# Designing a minibinder for an ArsR family transcriptional regulator

The binder covers a mostly helical surface of an ArsR family transcriptional regulator from Alteromonadaceae, where leucines and aromatic rings lie among charged side chains. All structures and binding effects described here are computed, not measured.

Target sequence: MYLMAVNSPMDIFQVLSDPHRRRLISLLKQDGSMSLKALSEGTDISRQAVTKHLNKLIQVKLVYAEFQGRVKVHTLNDQALLPVYQWLSPFARQWQHRLDNLDEFLNQENPNE

Starting binder, 68 residues: SRKEIRKILKKKADELQEALPAKAERLKKAAASAGEGDGELADAVVELFDLMDEIADFLEKAAEILSQ

Each candidate carries mutations in the binder and is compared with the parent sequence, the best design so far.

1. What is the verdict on L59M? Prediction: neutral, with binding about unchanged. In helix 2, binder Leu59 packs against target Trp95, Arg98 and Leu102. Methionine loses the tryptophan but keeps the other two, so a flexible hydrophobic chain seems an adequate substitute. The parent sequence stays.

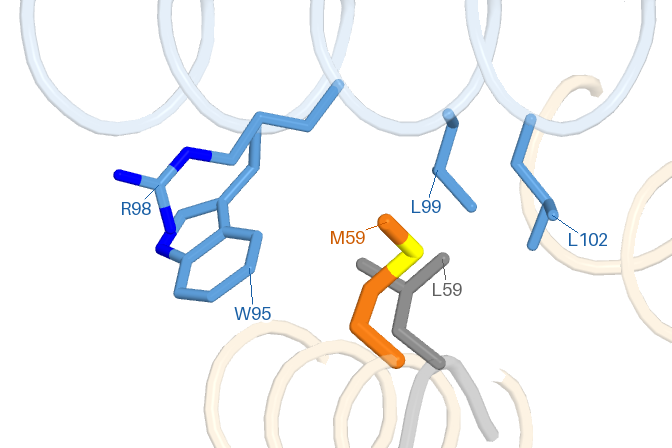
L59M near target Trp95, Arg98 and Leu102, with the old side chain gray, the new one orange and target residues blue. Throughout, dashed lines are the polar contacts of just the one model drawn; only those that persist from model to model count as bonds in the text.

2. Is L20P an improvement on the parent sequence? Prediction: no, it is a large step backward. Binder Leu20, in helix 1, rests on target Ala92, Trp95 and Gln96. The candidate has no reliable placement on the target, perhaps because proline, lacking a backbone NH, distorts the helix.

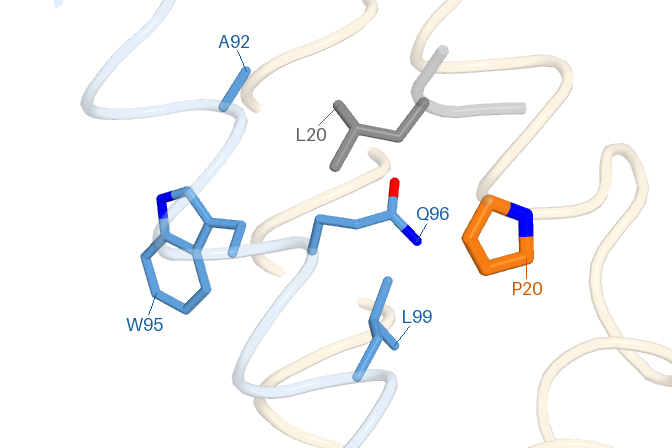
L20P laid onto the parent's pose, beside target Ala92, Trp95 and Gln96.

3. Is the combination of D38L, F49W, D53P and I55L affinity-enhancing, affinity-reducing or neutral? Prediction: affinity-reducing. Tryptophan at binder position 49 reaches target Met10 and Trp87 but leaves Leu16, Ser17 and Arg22. Proline removes the salt bridge from binder Asp53 to target Arg22 and may strain helix 2. Binder Leu38 leans on target Lys29, and Leu55 keeps the isoleucine's contacts. Losing hold of the arginine is a plausible cause, though no mutation is isolated.

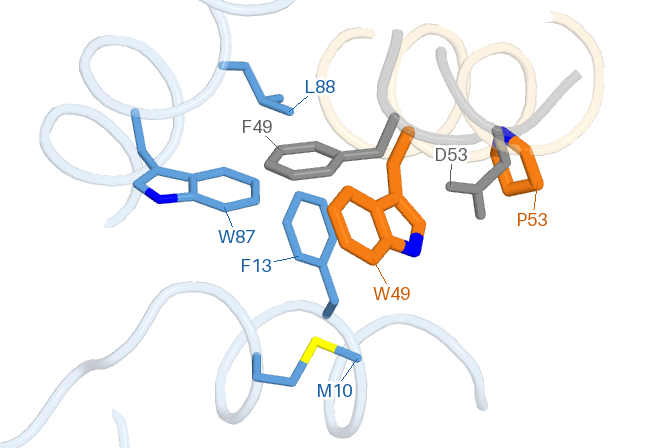
F49W and D53P, with the old binder laid onto the new pose and target Met10, Phe13, Trp87 and Leu88 drawn.

4. Do R6Y and L27D cost any binding? Prediction: yes, a great deal. In the parent's helix 1, Arg6 lies against target Leu106 and Glu109, and Leu27 against target Tyr85 and Leu88. The candidate's position is too uncertain to read contacts from. Putting aspartate's charge on a hydrophobic patch is the likelier culprit.

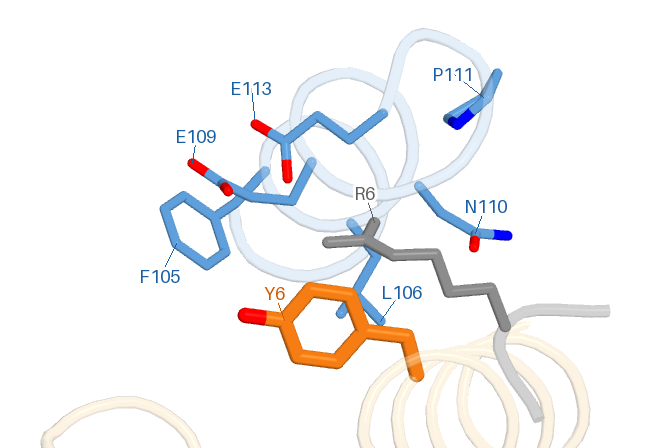
R6Y near target Phe105, Leu106 and Glu109.

5. Does M52F strengthen or weaken the complex? Prediction: it strengthens it. Binder Met52, in helix 2, touches target Phe91 and Trp95. Phenylalanine keeps both and adds Leu88 and Ala92, suggesting that a rigid ring fills this aromatic hollow better. The binder's Ala34 also gains a backbone hydrogen bond to target Gln79. This candidate becomes the parent sequence.

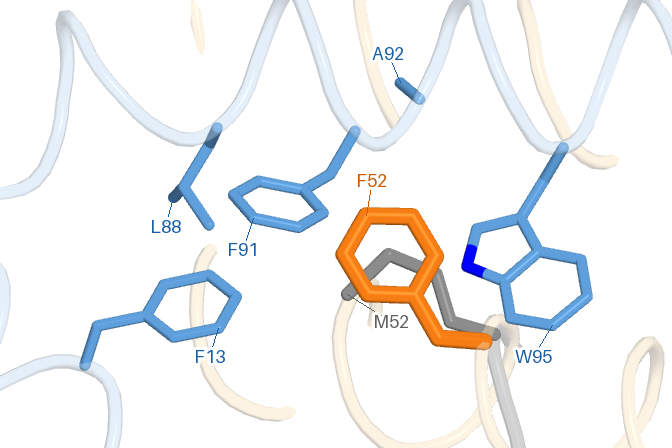
M52F among target Leu88, Phe91, Ala92 and Trp95.

6. Would L20K with L41F raise or lower binding? Prediction: lower it sharply, and no convincing arrangement of the complex emerges. Lysine brings a charge to the site beside target Trp95. Phenylalanine may crowd target Leu81 and Leu82, where binder Leu41 fits in the parent. Either could be responsible.

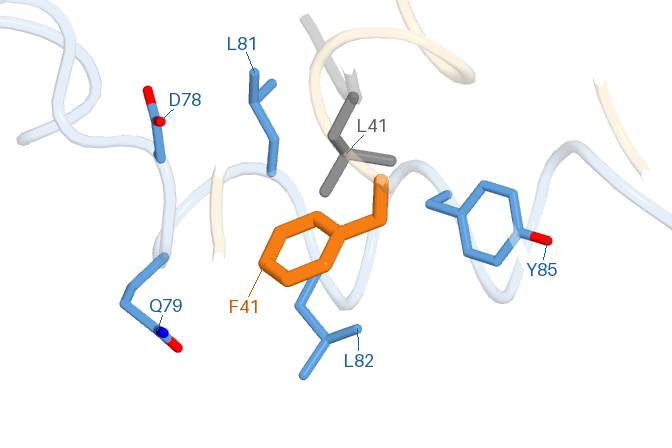
L41F beside target Leu81, Leu82 and Tyr85.

7. What is the verdict on D14F with D53N? Prediction: unfavourable, with weaker binding. Replacing binder Asp14 removes a like charge near target Asp103, but the phenylalanine finds no lasting partner, and binder Lys10 loses its salt bridge to that aspartate. Neutral asparagine at binder position 53 gives up the bridge to target Arg22. The lost charge pairs probably outweigh any relief from repulsion.

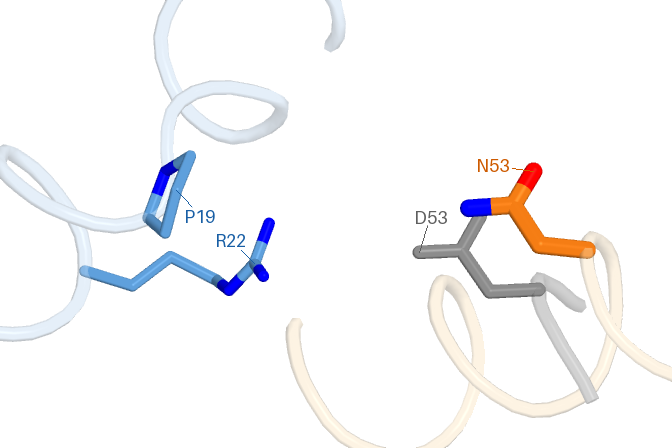
D53N near target Pro19 and Arg22.

8. Do Q17R, L27W, A31I and G37L improve on the parent sequence? Prediction: no, they are a step backward. Binder Arg17 forms salt bridges with target Asp100 and Asp103, where glutamine offered a hydrogen bond to Asp100. Binder Trp27 adds target Val84, Ile31 stays on target Tyr85, and Leu37 only grazes the target. The binder's Ala34 loses its hydrogen bond, but these mostly promising contacts do not explain the decline.

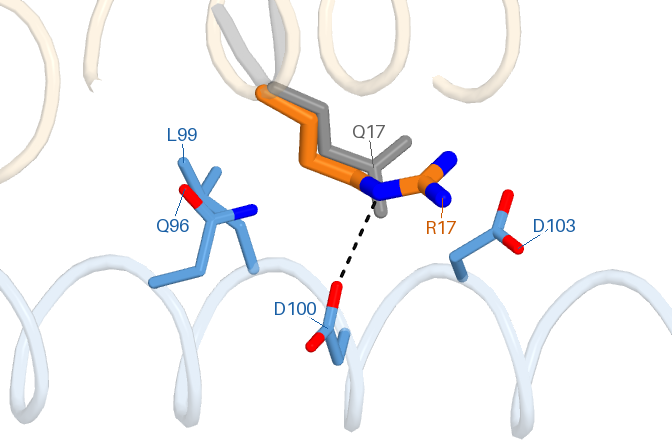
Q17R near target Leu99, Asp100 and Asp103.

9. Does Q17K with F49L enhance affinity, reduce it or leave it alone? Prediction: it enhances affinity. Binder Lys17 pairs with target Asp100 and Asp103 while still resting on Leu99. The smaller binder Leu49 keeps target Phe13, Leu16 and Arg22 but releases Ser17 and Leu88. Charge matching may help, although arginine made the same bridges in candidate 8, and neither mutation is tested alone. Both enter the parent sequence.

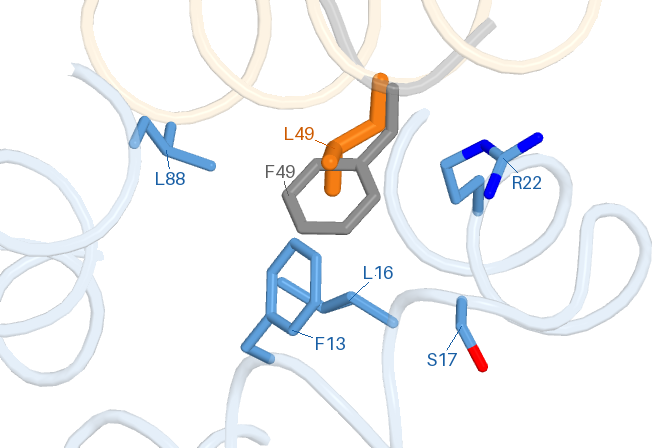
F49L among target Phe13, Leu16, Arg22 and Leu88.

10. Does S33A cost any binding? Prediction: no, binding roughly holds. Neither serine nor alanine at this helix 1 position keeps contact with the target. A backbone hydrogen bond from binder Ala42 to target Asp78 disappears with little apparent effect. The mutation is not carried forward.

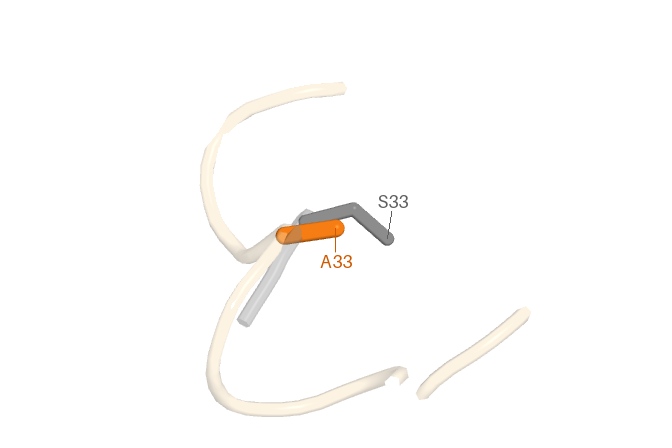
S33A, with no target residue close enough to draw.

11. Do G35V, D50V, D53K and A56L strengthen or weaken the complex? Prediction: they weaken it greatly. Binder Asp50 and Asp53 both form salt bridges with target Arg22, and valine and lysine abolish them. Binder Leu56 stays on target Trp95, while Val35, like the glycine, only brushes target Gln79. Stripping the arginine of both partners is the most likely explanation.

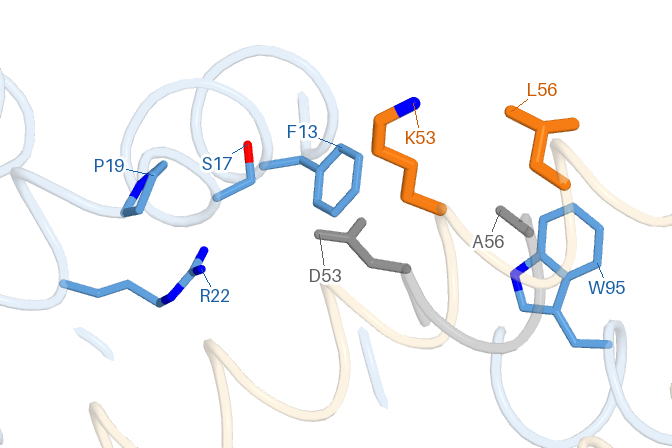
D53K and A56L, with target Pro19, Arg22 and Trp95.

12. Would R6M, L27Y, L59A and L66Q raise or lower binding? Prediction: lower it substantially. Binder Met6 gains target Phe105 and Glu109, and Tyr27 adds a hydrogen bond to the backbone of target Tyr85. In helix 2, however, Ala59 scarcely reaches target Trp95 and Leu102, and polar Gln66 loses target Leu106. Thinner hydrophobic packing there probably outweighs the gains.

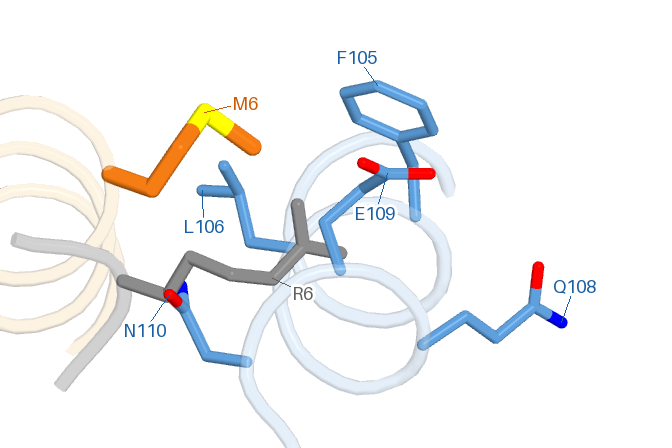
R6M near target Phe105, Leu106 and Glu109.

13. What is the verdict on D50K? Prediction: strongly unfavourable, with much weaker binding. The salt bridge from binder Asp50 to target Arg22 gives way to a lysine that hardly meets the arginine and shares its charge. As a lone mutation, this is direct evidence that the position favors an acid over a base.

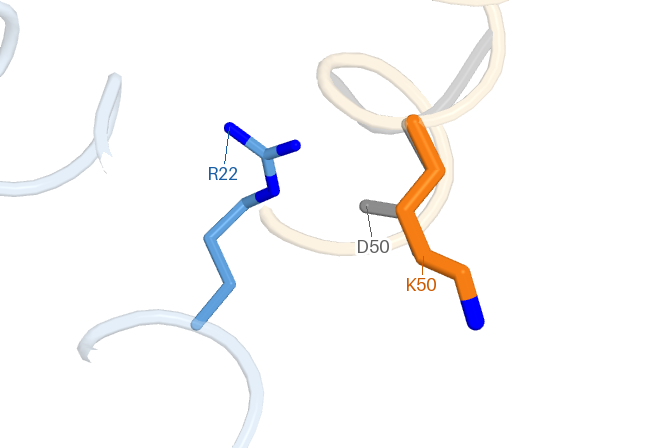
D50K beside target Arg22.

14. Is the candidate with L9T, A34P, D50P and F52L an improvement? Prediction: no, it falls far behind and has no dependable binding pose. The mutations alter binder residues that touch target Leu106, Leu82, Arg22 and Trp95, respectively. Losing both the acid at position 50 and the ring at 52 would fit the single-mutation results, and proline may also disrupt helix 2.

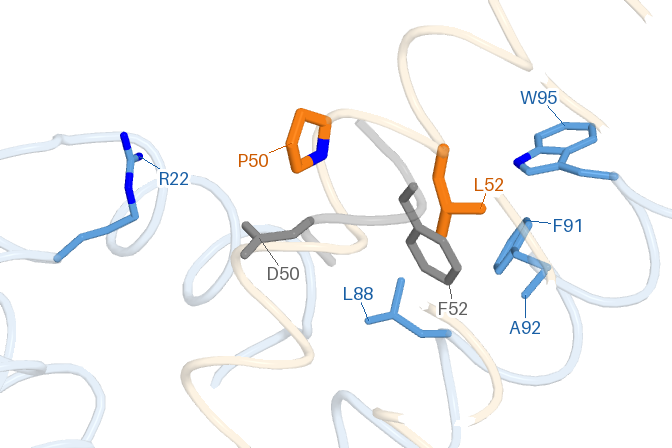
F52L and D50P, with target Arg22, Phe91 and Trp95.

15. Are R2N, K3Y, D53I and A62L together affinity-enhancing, affinity-reducing or neutral? Prediction: strongly affinity-reducing, with the binder's placement left uncertain. In the parent, Arg2, Lys3 and Ala62 make little or no target contact. Isoleucine cannot replace the salt bridge from binder Asp53 to target Arg22, making it the leading suspect, though the others may contribute.

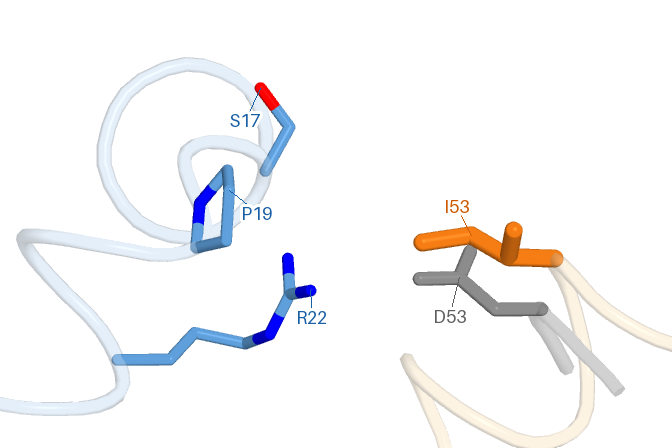
D53I near target Ser17, Pro19 and Arg22.

16. Do L20N, A31V, E40D and K61E cost any binding? Prediction: no, they gain binding. Binder Asn20 trades leucine's packing for hydrogen bonds to target Gln96 and the backbone of Ala92. A short, neutral amide may suit this site in a way that proline and lysine do not. Binder Val31 stays on target Tyr85, Asp40 and Glu61 have no lasting target contact, and Leu49 regains target Leu88. The credit cannot be divided, and all four mutations are kept.

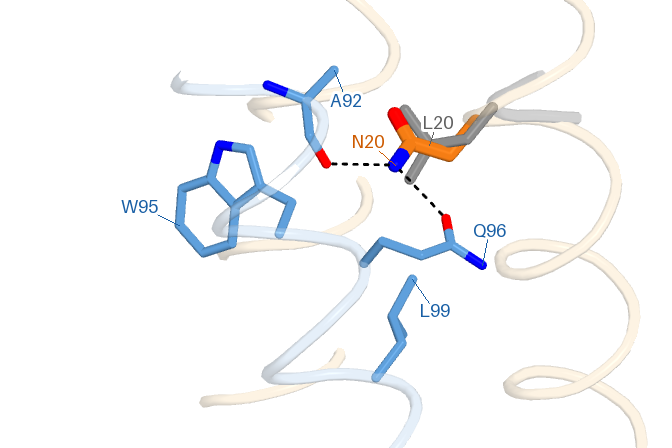
L20N beside target Ala92, Trp95 and Gln96.

Candidate 16 is the best design overall, with a confidently modelled interface and far better predicted binding than the start. It carries Q17K, L20N, A31V, E40D, F49L, M52F and K61E.

Final binder: SRKEIRKILKKKADELKEANPAKAERLKKAVASAGEGDGDLADAVVELLDLFDEIADFLEEAAEILSQ

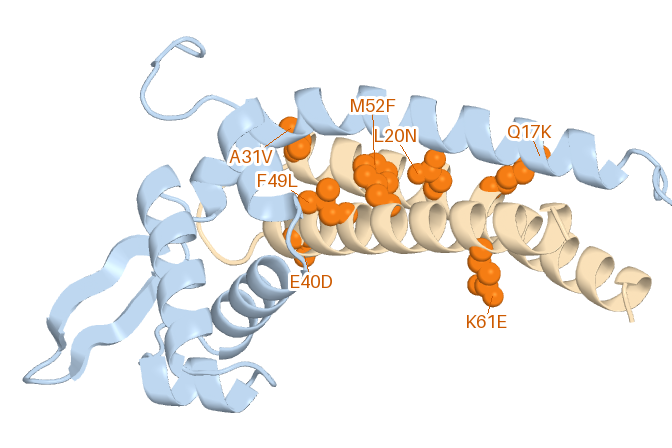
The final complex, with the target pale blue, the binder pale orange and side chains that differ from the start as orange spheres.

## What this target wants from a binder

The predictions favor a hydrophobic face with matched charges along its edges. The clearest preferences are phenylalanine at binder position 52, against target Phe91 and Trp95, and aspartate at 50, facing target Arg22. Binder Asp53 shares that arginine, and every candidate replacing it fares worse, though always with other mutations present.

Leucines at binder positions 27, 41, 49, 59 and 66 cover the target's hydrophobic patches, with methionine tolerated at 59. Binder lysines at 10 and 17 complement target Asp103, with the latter also reaching Asp100, and asparagine at binder position 20 supplies hydrogen bonds. These choices rest mainly on modelled contacts and grouped mutations.

The predictions argue against proline in the contacting helices, positive charge facing target Arg22, and small or charged replacements for the packing leucines. Extra bulk and added contacts do not by themselves ensure better predicted binding.